# A nanobody interface with a MoaF-related protein from Kribbella

The target, a MoaF-related domain-containing protein from Kribbella, has the sequence: MKLIGHRVRVSYDSGAEYQVEYLSADKLRWSAVAGPTTGNSGIEEPTILELRDGVYWLNWLEADGTSISQVLDLNDLSLSEFSTYTTDTGDREKSFQQPAVVVLEQ

The starting binder, a nanobody, has the sequence: QVQLVESGGGLVQPGGSLRLSCAASGFTVEDYTMAWFRQAPGKEREGVSWLNGDTGLTTYVDSVKDRFTISRHNANNTVYLQMNMLKPEDTAIYYCAAGKHSGYFWPEGRWKYWGQGTQVTVSS

The two are predicted to dock like this:
Amino acid sequence: MKLIGHRVRVSYDSGAEYQVEYLSADKLRWSAVAGPTTGNSGIEEPTILELRDGVYWLNWLEADGTSISQVLDLNDLSLSEFSTYTTDTGDREKSFQQPAVVVLEQ
Amino acid sequence: QVQLVESGGGLVQPGGSLRLSCAASGFTVEDYTMAWFRQAPGKEREGVSWLNGDTGLTTYVDSVKDRFTISRHNANNTVYLQMNMLKPEDTAIYYCAAGKHSGYFWPEGRWKYWGQGTQVTVSS
Repeated sequence: MKLIGHRVRVSYDSGAEYQVEYLSADKLRWSAVAGPTTGNSGIEEPTILELRDGVYWLNWLEADGTSISQVLDLNDLSLSEFSTYTTDTGDREKSFQQPAVVVLEQ
Repeated sequence: QVQLVESGGGLVQPGGSLRLSCAASGFTVEDYTMAWFRQAPGKEREGVSWLNGDTGLTTYVDSVKDRFTISRHNANNTVYLQMNMLKPEDTAIYYCAAGKHSGYFWPEGRWKYWGQGTQVTVSS
């Protein structure tokens, strides 16, 4: 899987920015470098499917029941993200975002 | 019971400075990620600055970087936004917000507490 070993910067319209490293076929690390959680980091355990050469579908859950589904295309540096989450009032909401992606050099 | 109250807004000339205050009651600001948002007439509310409750680190959108400084004073349970070199495009209602979250995803629906806002007008 060519995704493994890549590092990317992901930038959302909200001002949130992350560095993401794809460590293995089922593990990624993220570090928040801008936005509300700047300085935090985490490890996620995505299910990753290669849809075609350089195109990956990543799906994971966060501890609070948030679901994240991403299609990352390394050929054109596009990322489409669909998420579901629980609001502070207990309602379930969805989000669709297409953040900007840059591949980082080692 | 829980309340965020912004103050310090007003009319200022371009190049001027203002300091906004956000006094919190019903929770401890040190335990939360604190943020300033703004909303200009006819525009969506946008995040301006954040102070991460877990790490103490601050961040800013590019348009205000090096001009605005978020800080907190734990003894009086208050968050501040120091705004320098103000421009007409900084004209907006400024809101204080508080939330907690440690995951990758942080949607706007997870800001638990909001103030009523304070008007900042930068007019030449």

Numbering runs sequentially along each chain rather than following an antibody scheme. The site combines a target loop, G35 to T38, with strand residues including Y18, W30, N40, E62, T66 and Y85, and the loop aspartates D64 and D88. The binder's CDR1 and CDR2 lie against the G35 to T38 loop, while CDR3 reaches across the strands.

Every structure and change in binding described here is computed, and none is measured. Each mutant is built on and compared with the incumbent, the best design so far.

## CDR3 and the target's strands

The first mutant changes W to L at position 106 and K to S at position 112. The tryptophan rests on target P36 and T37, and the lysine on target D88. This variant is predicted to bind far less avidly than the incumbent, the starting design. No reliable bound arrangement emerges. Shortening both side chains may remove too much contact, but neither edit can be singled out.

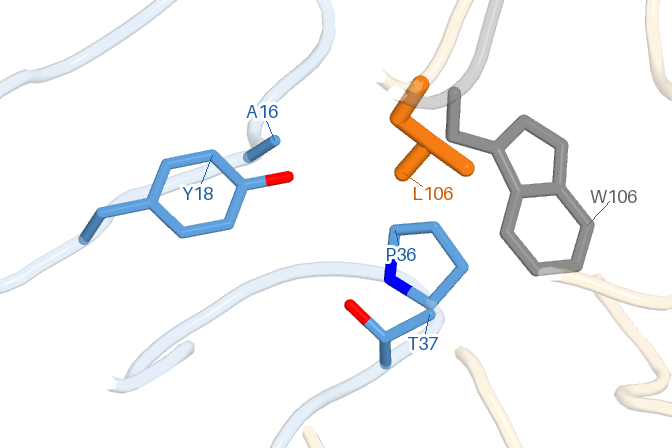
W to L at position 106 near target P36 and T37, with the old side chain gray, the new one orange and target residues blue. In every panel, a dashed line is a polar contact in that particular model; the text counts only contacts that most of the models share.

The next mutant changes G to I at position 103 and Y to F at position 104. The glycine only grazes target W30 and E62, whereas the tyrosine hydrogen-bonds to target Y12 and lies against Y12, Y18, W30 and W60. Carrying these edits, the binder is predicted to attach far less firmly. Its placement becomes uncertain, perhaps because phenylalanine lacks the polar hydroxyl or because isoleucine restricts the loop.

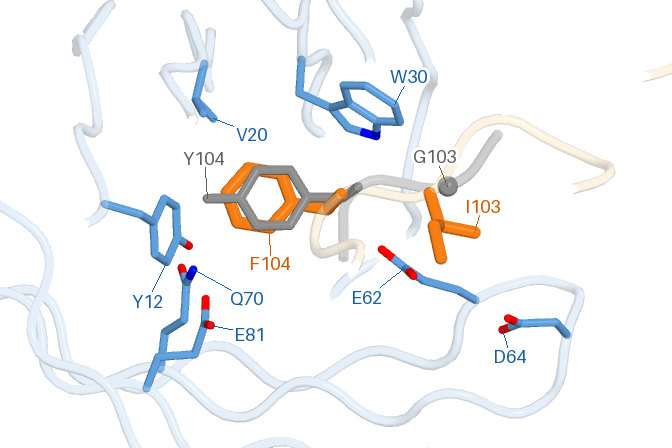
Y to F at position 104 and G to I at position 103, with target Y12, W30 and E62.

Another mutant pairs Y to R at position 104, replacing that same tyrosine, with W to L at position 106, over target P36 and T37. These edits are expected to raise affinity, and both enter the incumbent. Binder R104 lies against target Y18 and W30 and forms a salt bridge with E62, while binder L106 keeps the tryptophan's partners. Binder H101 and G103 gain backbone hydrogen bonds to target N40, although some contacts with the target loop are lost. Arginine plausibly suits a patch that is both aromatic and acidic, but the edits share the credit. Leucine is evidently acceptable here, which casts some suspicion on the earlier edit at 112.

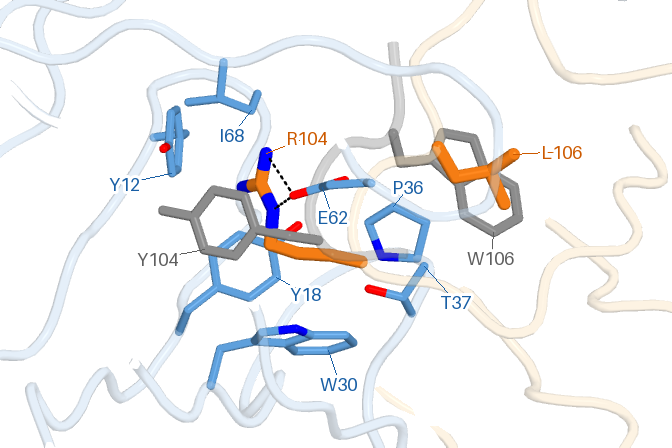
Y to R at position 104 and W to L at position 106, with target Y18, W30, P36, T37 and E62.

## Position 33 and the middle of CDR3

The following mutant changes T to P at position 33, which now only brushes target P36, and F to Q at position 105, which rests on target Y85. Its predicted interface is far worse than the incumbent's. The binder finds no dependable position. Glutamine gives up an aromatic contact and proline constrains the backbone, and either could be responsible.

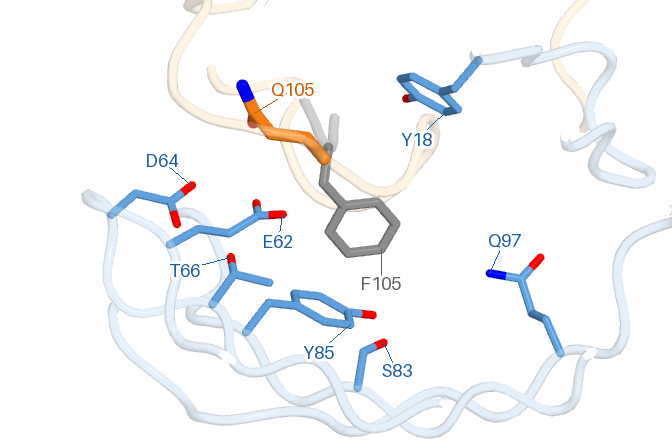
F to Q at position 105, with target T66, S83 and Y85.

Next, T to I at position 33, beside target P36, accompanies P to G at position 107, which lies on target Y85. The computed result for binding is a large loss relative to the incumbent. Binder I33 reaches target T37, but G107 makes no lasting contact, and binder W50 leaves target G35. Glycine probably costs both the packing and the rigidity that proline supplies, although isoleucine may contribute.

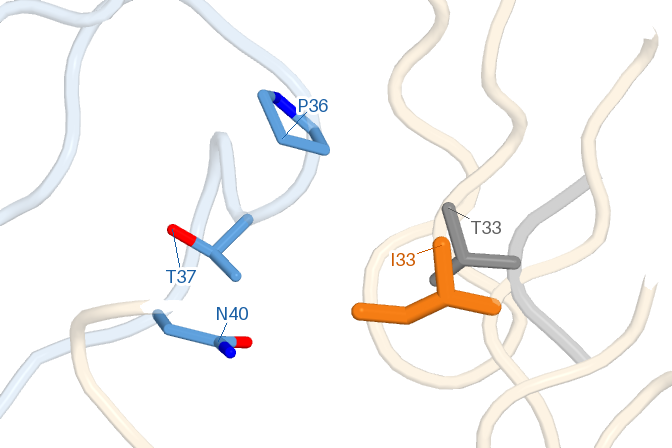
T to I at position 33, with target P36, T37 and N40.

A further mutant changes T to S at position 33 and S to F at position 102, where the old residues lightly touch target P36 and N40, respectively. It is predicted to bind less avidly than the incumbent. Binder S33 still skims target P36, while F102 finds no stable partner. CDR2 gains contacts with the target loop, but binder H101 loses its bond to target N40 and its packing on D64, suggesting that the bulky ring unsettles its neighbor.

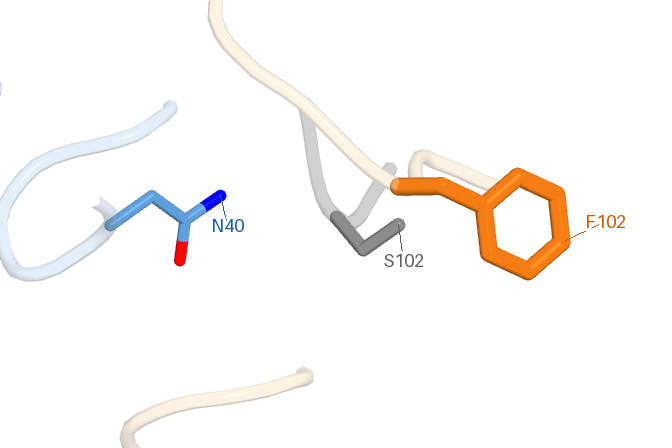
S to F at position 102, with target N40.

The next pair is R to S at position 104 and F to V at position 105. The arginine engages target Y18, W30 and E62, and the phenylalanine target Y85. With these edits, the binder is predicted to hold far less firmly. No convincing complex forms, presumably because the shorter side chains cannot supply the salt bridge or the aromatic packing.

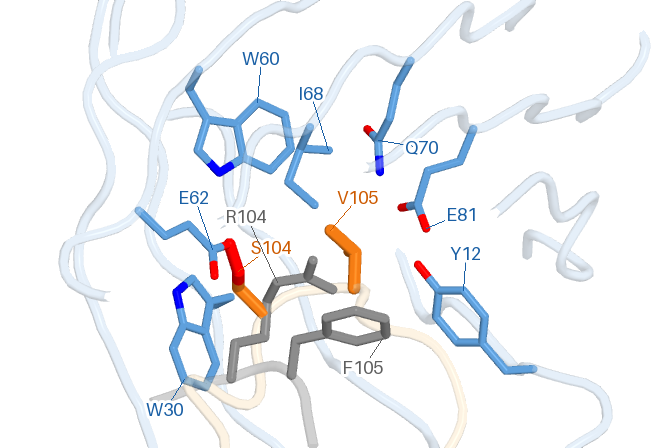
R to S at position 104 and F to V at position 105, with target W30, W60 and E62.

Another mutant changes G to L at position 103, whose backbone bonds to target N40, and F to Y at position 105, against target Y85. The pair is expected to lower affinity. Binder L103 keeps the backbone bond, and Y105 retains target Y85 while adding contact with T66 and a hydrogen bond to S83. However, binder H101 loses its bonds to target N40 and D64, and binder N52 its bond to target T38. The local gain apparently fails to offset these losses, possibly because leucine distorts the loop.

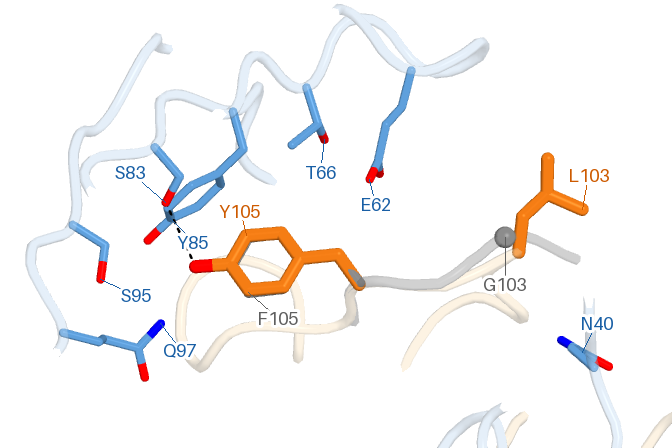
F to Y at position 105 and G to L at position 103, with target N40, T66, S83 and Y85.

## The rim of the interface

The following mutant changes D to N at position 54, which has no persistent target contact, and W to F at position 111, which lies on target P36. Its predicted interface is better than the incumbent's, and both edits are carried forward. Neither new residue touches the target consistently. Binder T55 gains contact with target G39, while binder W50 and T59 lose packing on the target loop. These contacts do not explain the improvement.

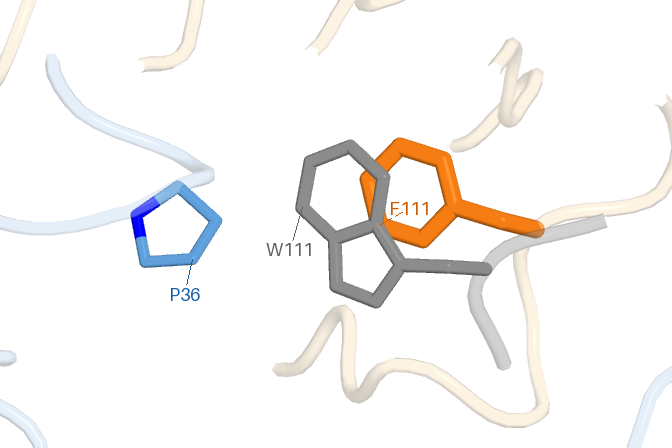
W to F at position 111, with target P36.

Next come G to D at position 56 and E to P at position 108, neither of which has a regular partner on the target. The computed result for binding is a gain, and the mutant becomes the incumbent. The new residues also stay clear of the target, but binder T33 now packs on target P36 and hydrogen-bonds to its backbone. Binder W50 regains target G35, on which binder T59 stops packing. The benefit is probably indirect, with proline perhaps steadying CDR3, though neither edit is tested alone.

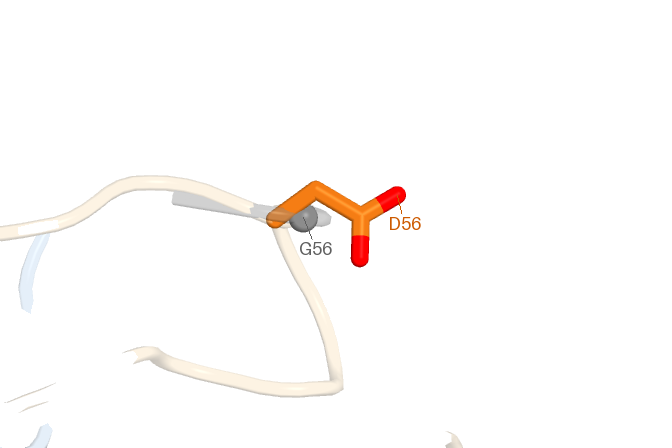
G to D at position 56, with no target residue close enough to be drawn.

## CDR3 positions 103 to 105

One mutant changes R to L at position 104, the partner of target Y18, W30 and E62, and F to V at position 105, the partner of target Y85. It is expected to bind far less avidly than the incumbent. The model cannot place it with confidence. Leucine offers more hydrophobic surface than serine but still cannot pair with target E62. Because valine accompanies both substitutions, it could also account for both losses.

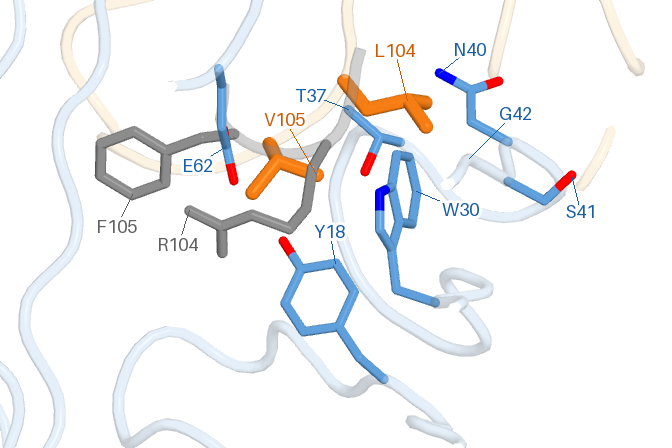
R to L at position 104 and F to V at position 105, laid onto the earlier design's pose, with target Y18, W30 and E62.

Another combines G to L at position 103, backbone-bonded to target N40, with F to I at position 105, on target Y85. Carrying these edits, the binder is predicted to attach far less firmly. Binder L103 keeps its bond and packs on target W30 and N40, and I105 still reaches target Y85. Yet binder H101 leaves target D64, and binder T33 loses its bond to target P36. The loss is larger than when leucine was paired with tyrosine, which suggests that 105 prefers a ring, although the incumbents differ.

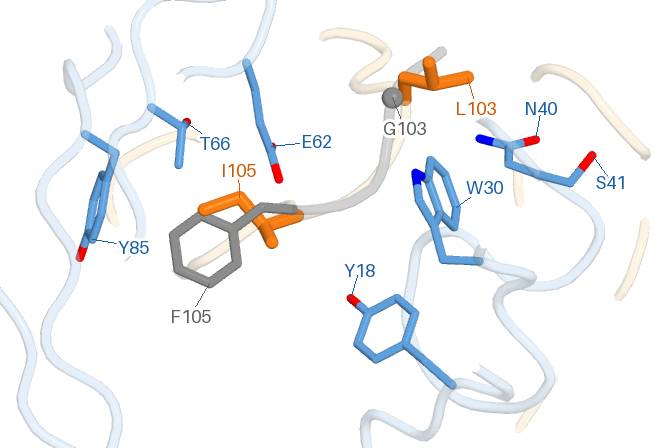
F to I at position 105 and G to L at position 103, with target W30, N40 and Y85.

## Polar contacts across the three CDRs

The next mutant changes T to V at position 59 and G to N at position 103. The threonine packs on target A34 and T38 and hydrogen-bonds to T38 and the G35 backbone, while the glycine bonds to target N40. These edits are expected to lower affinity sharply. Binder V59 touches target G35 and T38 but, lacking a hydroxyl, makes neither bond. Binder N103 keeps its backbone bond, while binder T33 and W50 lose contacts with the target loop. The missing hydroxyl is a plausible cause, as is the replacement of glycine.

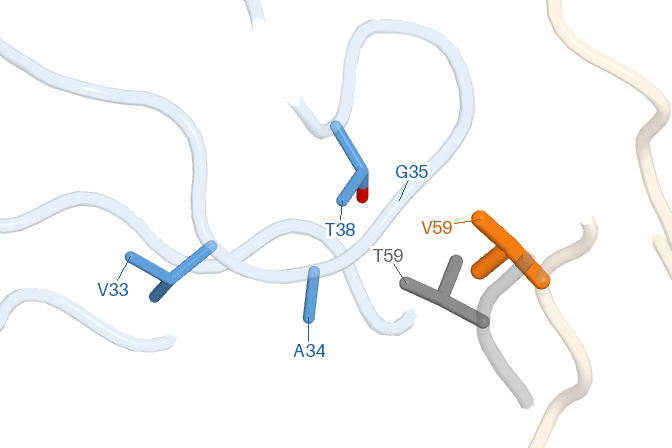
T to V at position 59, with target A34, G35 and T38.

A further mutant changes T to S at position 33, bonded to target P36, and R to I at position 110. This arginine forms a salt bridge with target D64 and hydrogen-bonds to T66 and the backbones of D64 and T86. The predicted interface is far worse than the incumbent's. No well-defined binding mode remains. Isoleucine cannot reproduce that polar network and is the likelier cause, since an earlier mutant with serine at 33 still docked.

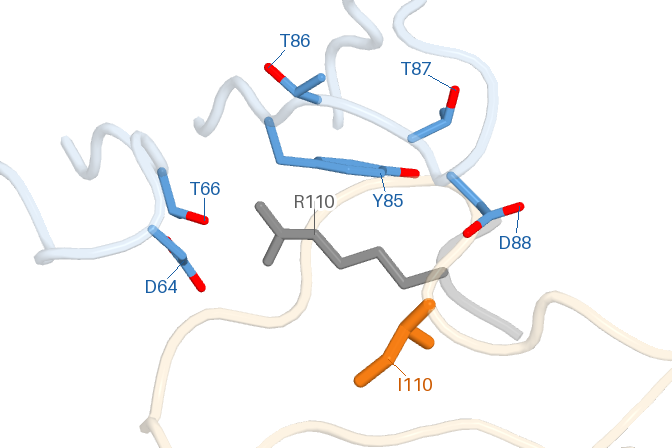
R to I at position 110, laid onto the earlier design's pose, with target D64, T66 and T86.

Next, T to Y at position 33 joins T to N at position 59, replacing the threonines that contact target P36 and target A34, G35 and T38, respectively. The computed result for binding is a loss relative to the incumbent. Binder Y33 packs on target P36 and T37 and bonds to N40, while binder H101 and S102 lose their own bonds to that asparagine. Binder N59 retains target A34 and G35 but not T38. Tyrosine may compete with CDR3 for target N40, and asparagine appears to replace threonine only in part.

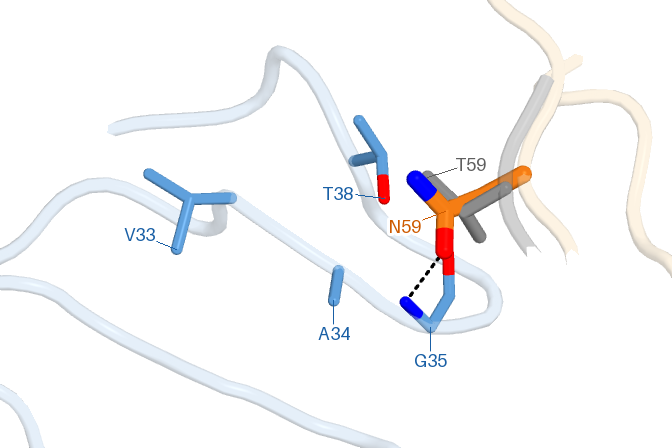
T to N at position 59, with target A34, G35 and T38.

Another mutant changes L to E at position 57, which rests on target T38, and R to F at position 104, which meets target Y18, W30 and E62. It is predicted to bind far less avidly than the incumbent. Its docking is unresolved. Both mutants with phenylalanine at 104 behave this way, hinting that the position needs a polar tip, though glutamate also removes a hydrophobic side chain here.

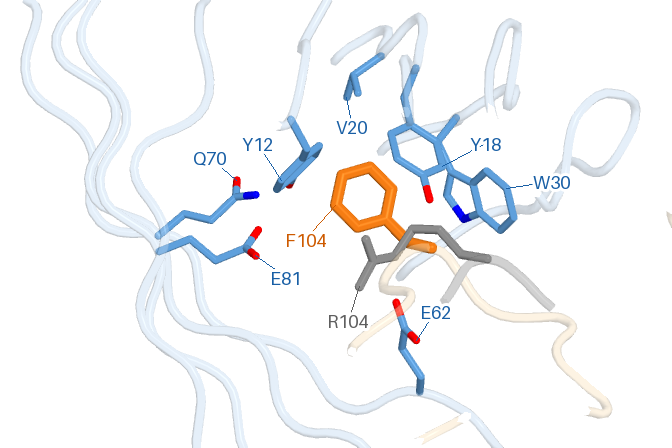
R to F at position 104, with target Y18, W30 and E62.

The following mutant changes N to S at position 52 and G to Y at position 109. The asparagine touches target T37 and bonds to N40 and the T38 backbone, while the glycine forms a backbone-to-backbone hydrogen bond with target D88. With these edits, the binder is predicted to hold far less firmly. It settles into no trustworthy orientation. Serine may be too short to bridge both partners, or tyrosine too bulky for the close approach to target D88.

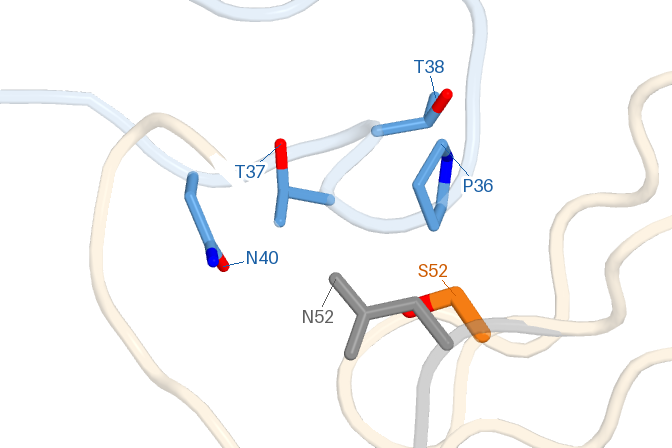
N to S at position 52, with target T37, T38 and N40.

## What the target wants from a binder

The best design overall has the sequence: QVQLVESGGGLVQPGGSLRLSCAASGFTVEDYTMAWFRQAPGKEREGVSWLNGNTDLTTYVDSVKDRFTISRHNANNTVYLQMNMLKPEDTAIYYCAAGKHSGRFLPPGRFKYWGQGTQVTVSS

It carries six edits: D to N at position 54, G to D at position 56, Y to R at position 104, W to L at position 106, E to P at position 108 and W to F at position 111. It is predicted to bind far better than the starting design, through a confidently modelled interface.

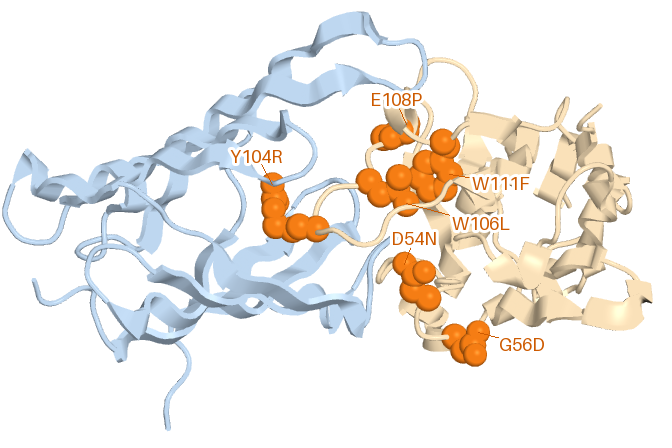
The whole final complex, with the target pale blue, the binder pale orange and the side chains that differ from the start as orange spheres.

Because all edits come in pairs, individual preferences remain inferences. The predictions favor long, positively charged side chains facing the target's acidic residues: binder R104 at target E62, supported by Y18 and W30, and binder R110 at target D64. They favor F105 and P107 against target Y85, and the retention of K112 beside target D88.

Along the target's G35 to T38 loop, the preferred binder residues are small hydrogen-bonding ones, T33, N52 and T59, with hydrophobic packing from W50, L57 and L106. Binder S102, G103 and G109 are best kept small where the backbone bonds to target N40 and D88. Rim positions also merit variation, since predicted gains arise there without new direct contacts from the edited residues.

The predictions argue against purely hydrophobic residues at 104 or 110, loss of the ring at 105, replacement of glycine at 103, and edits that add a local contact at the expense of the surrounding hydrogen bonds.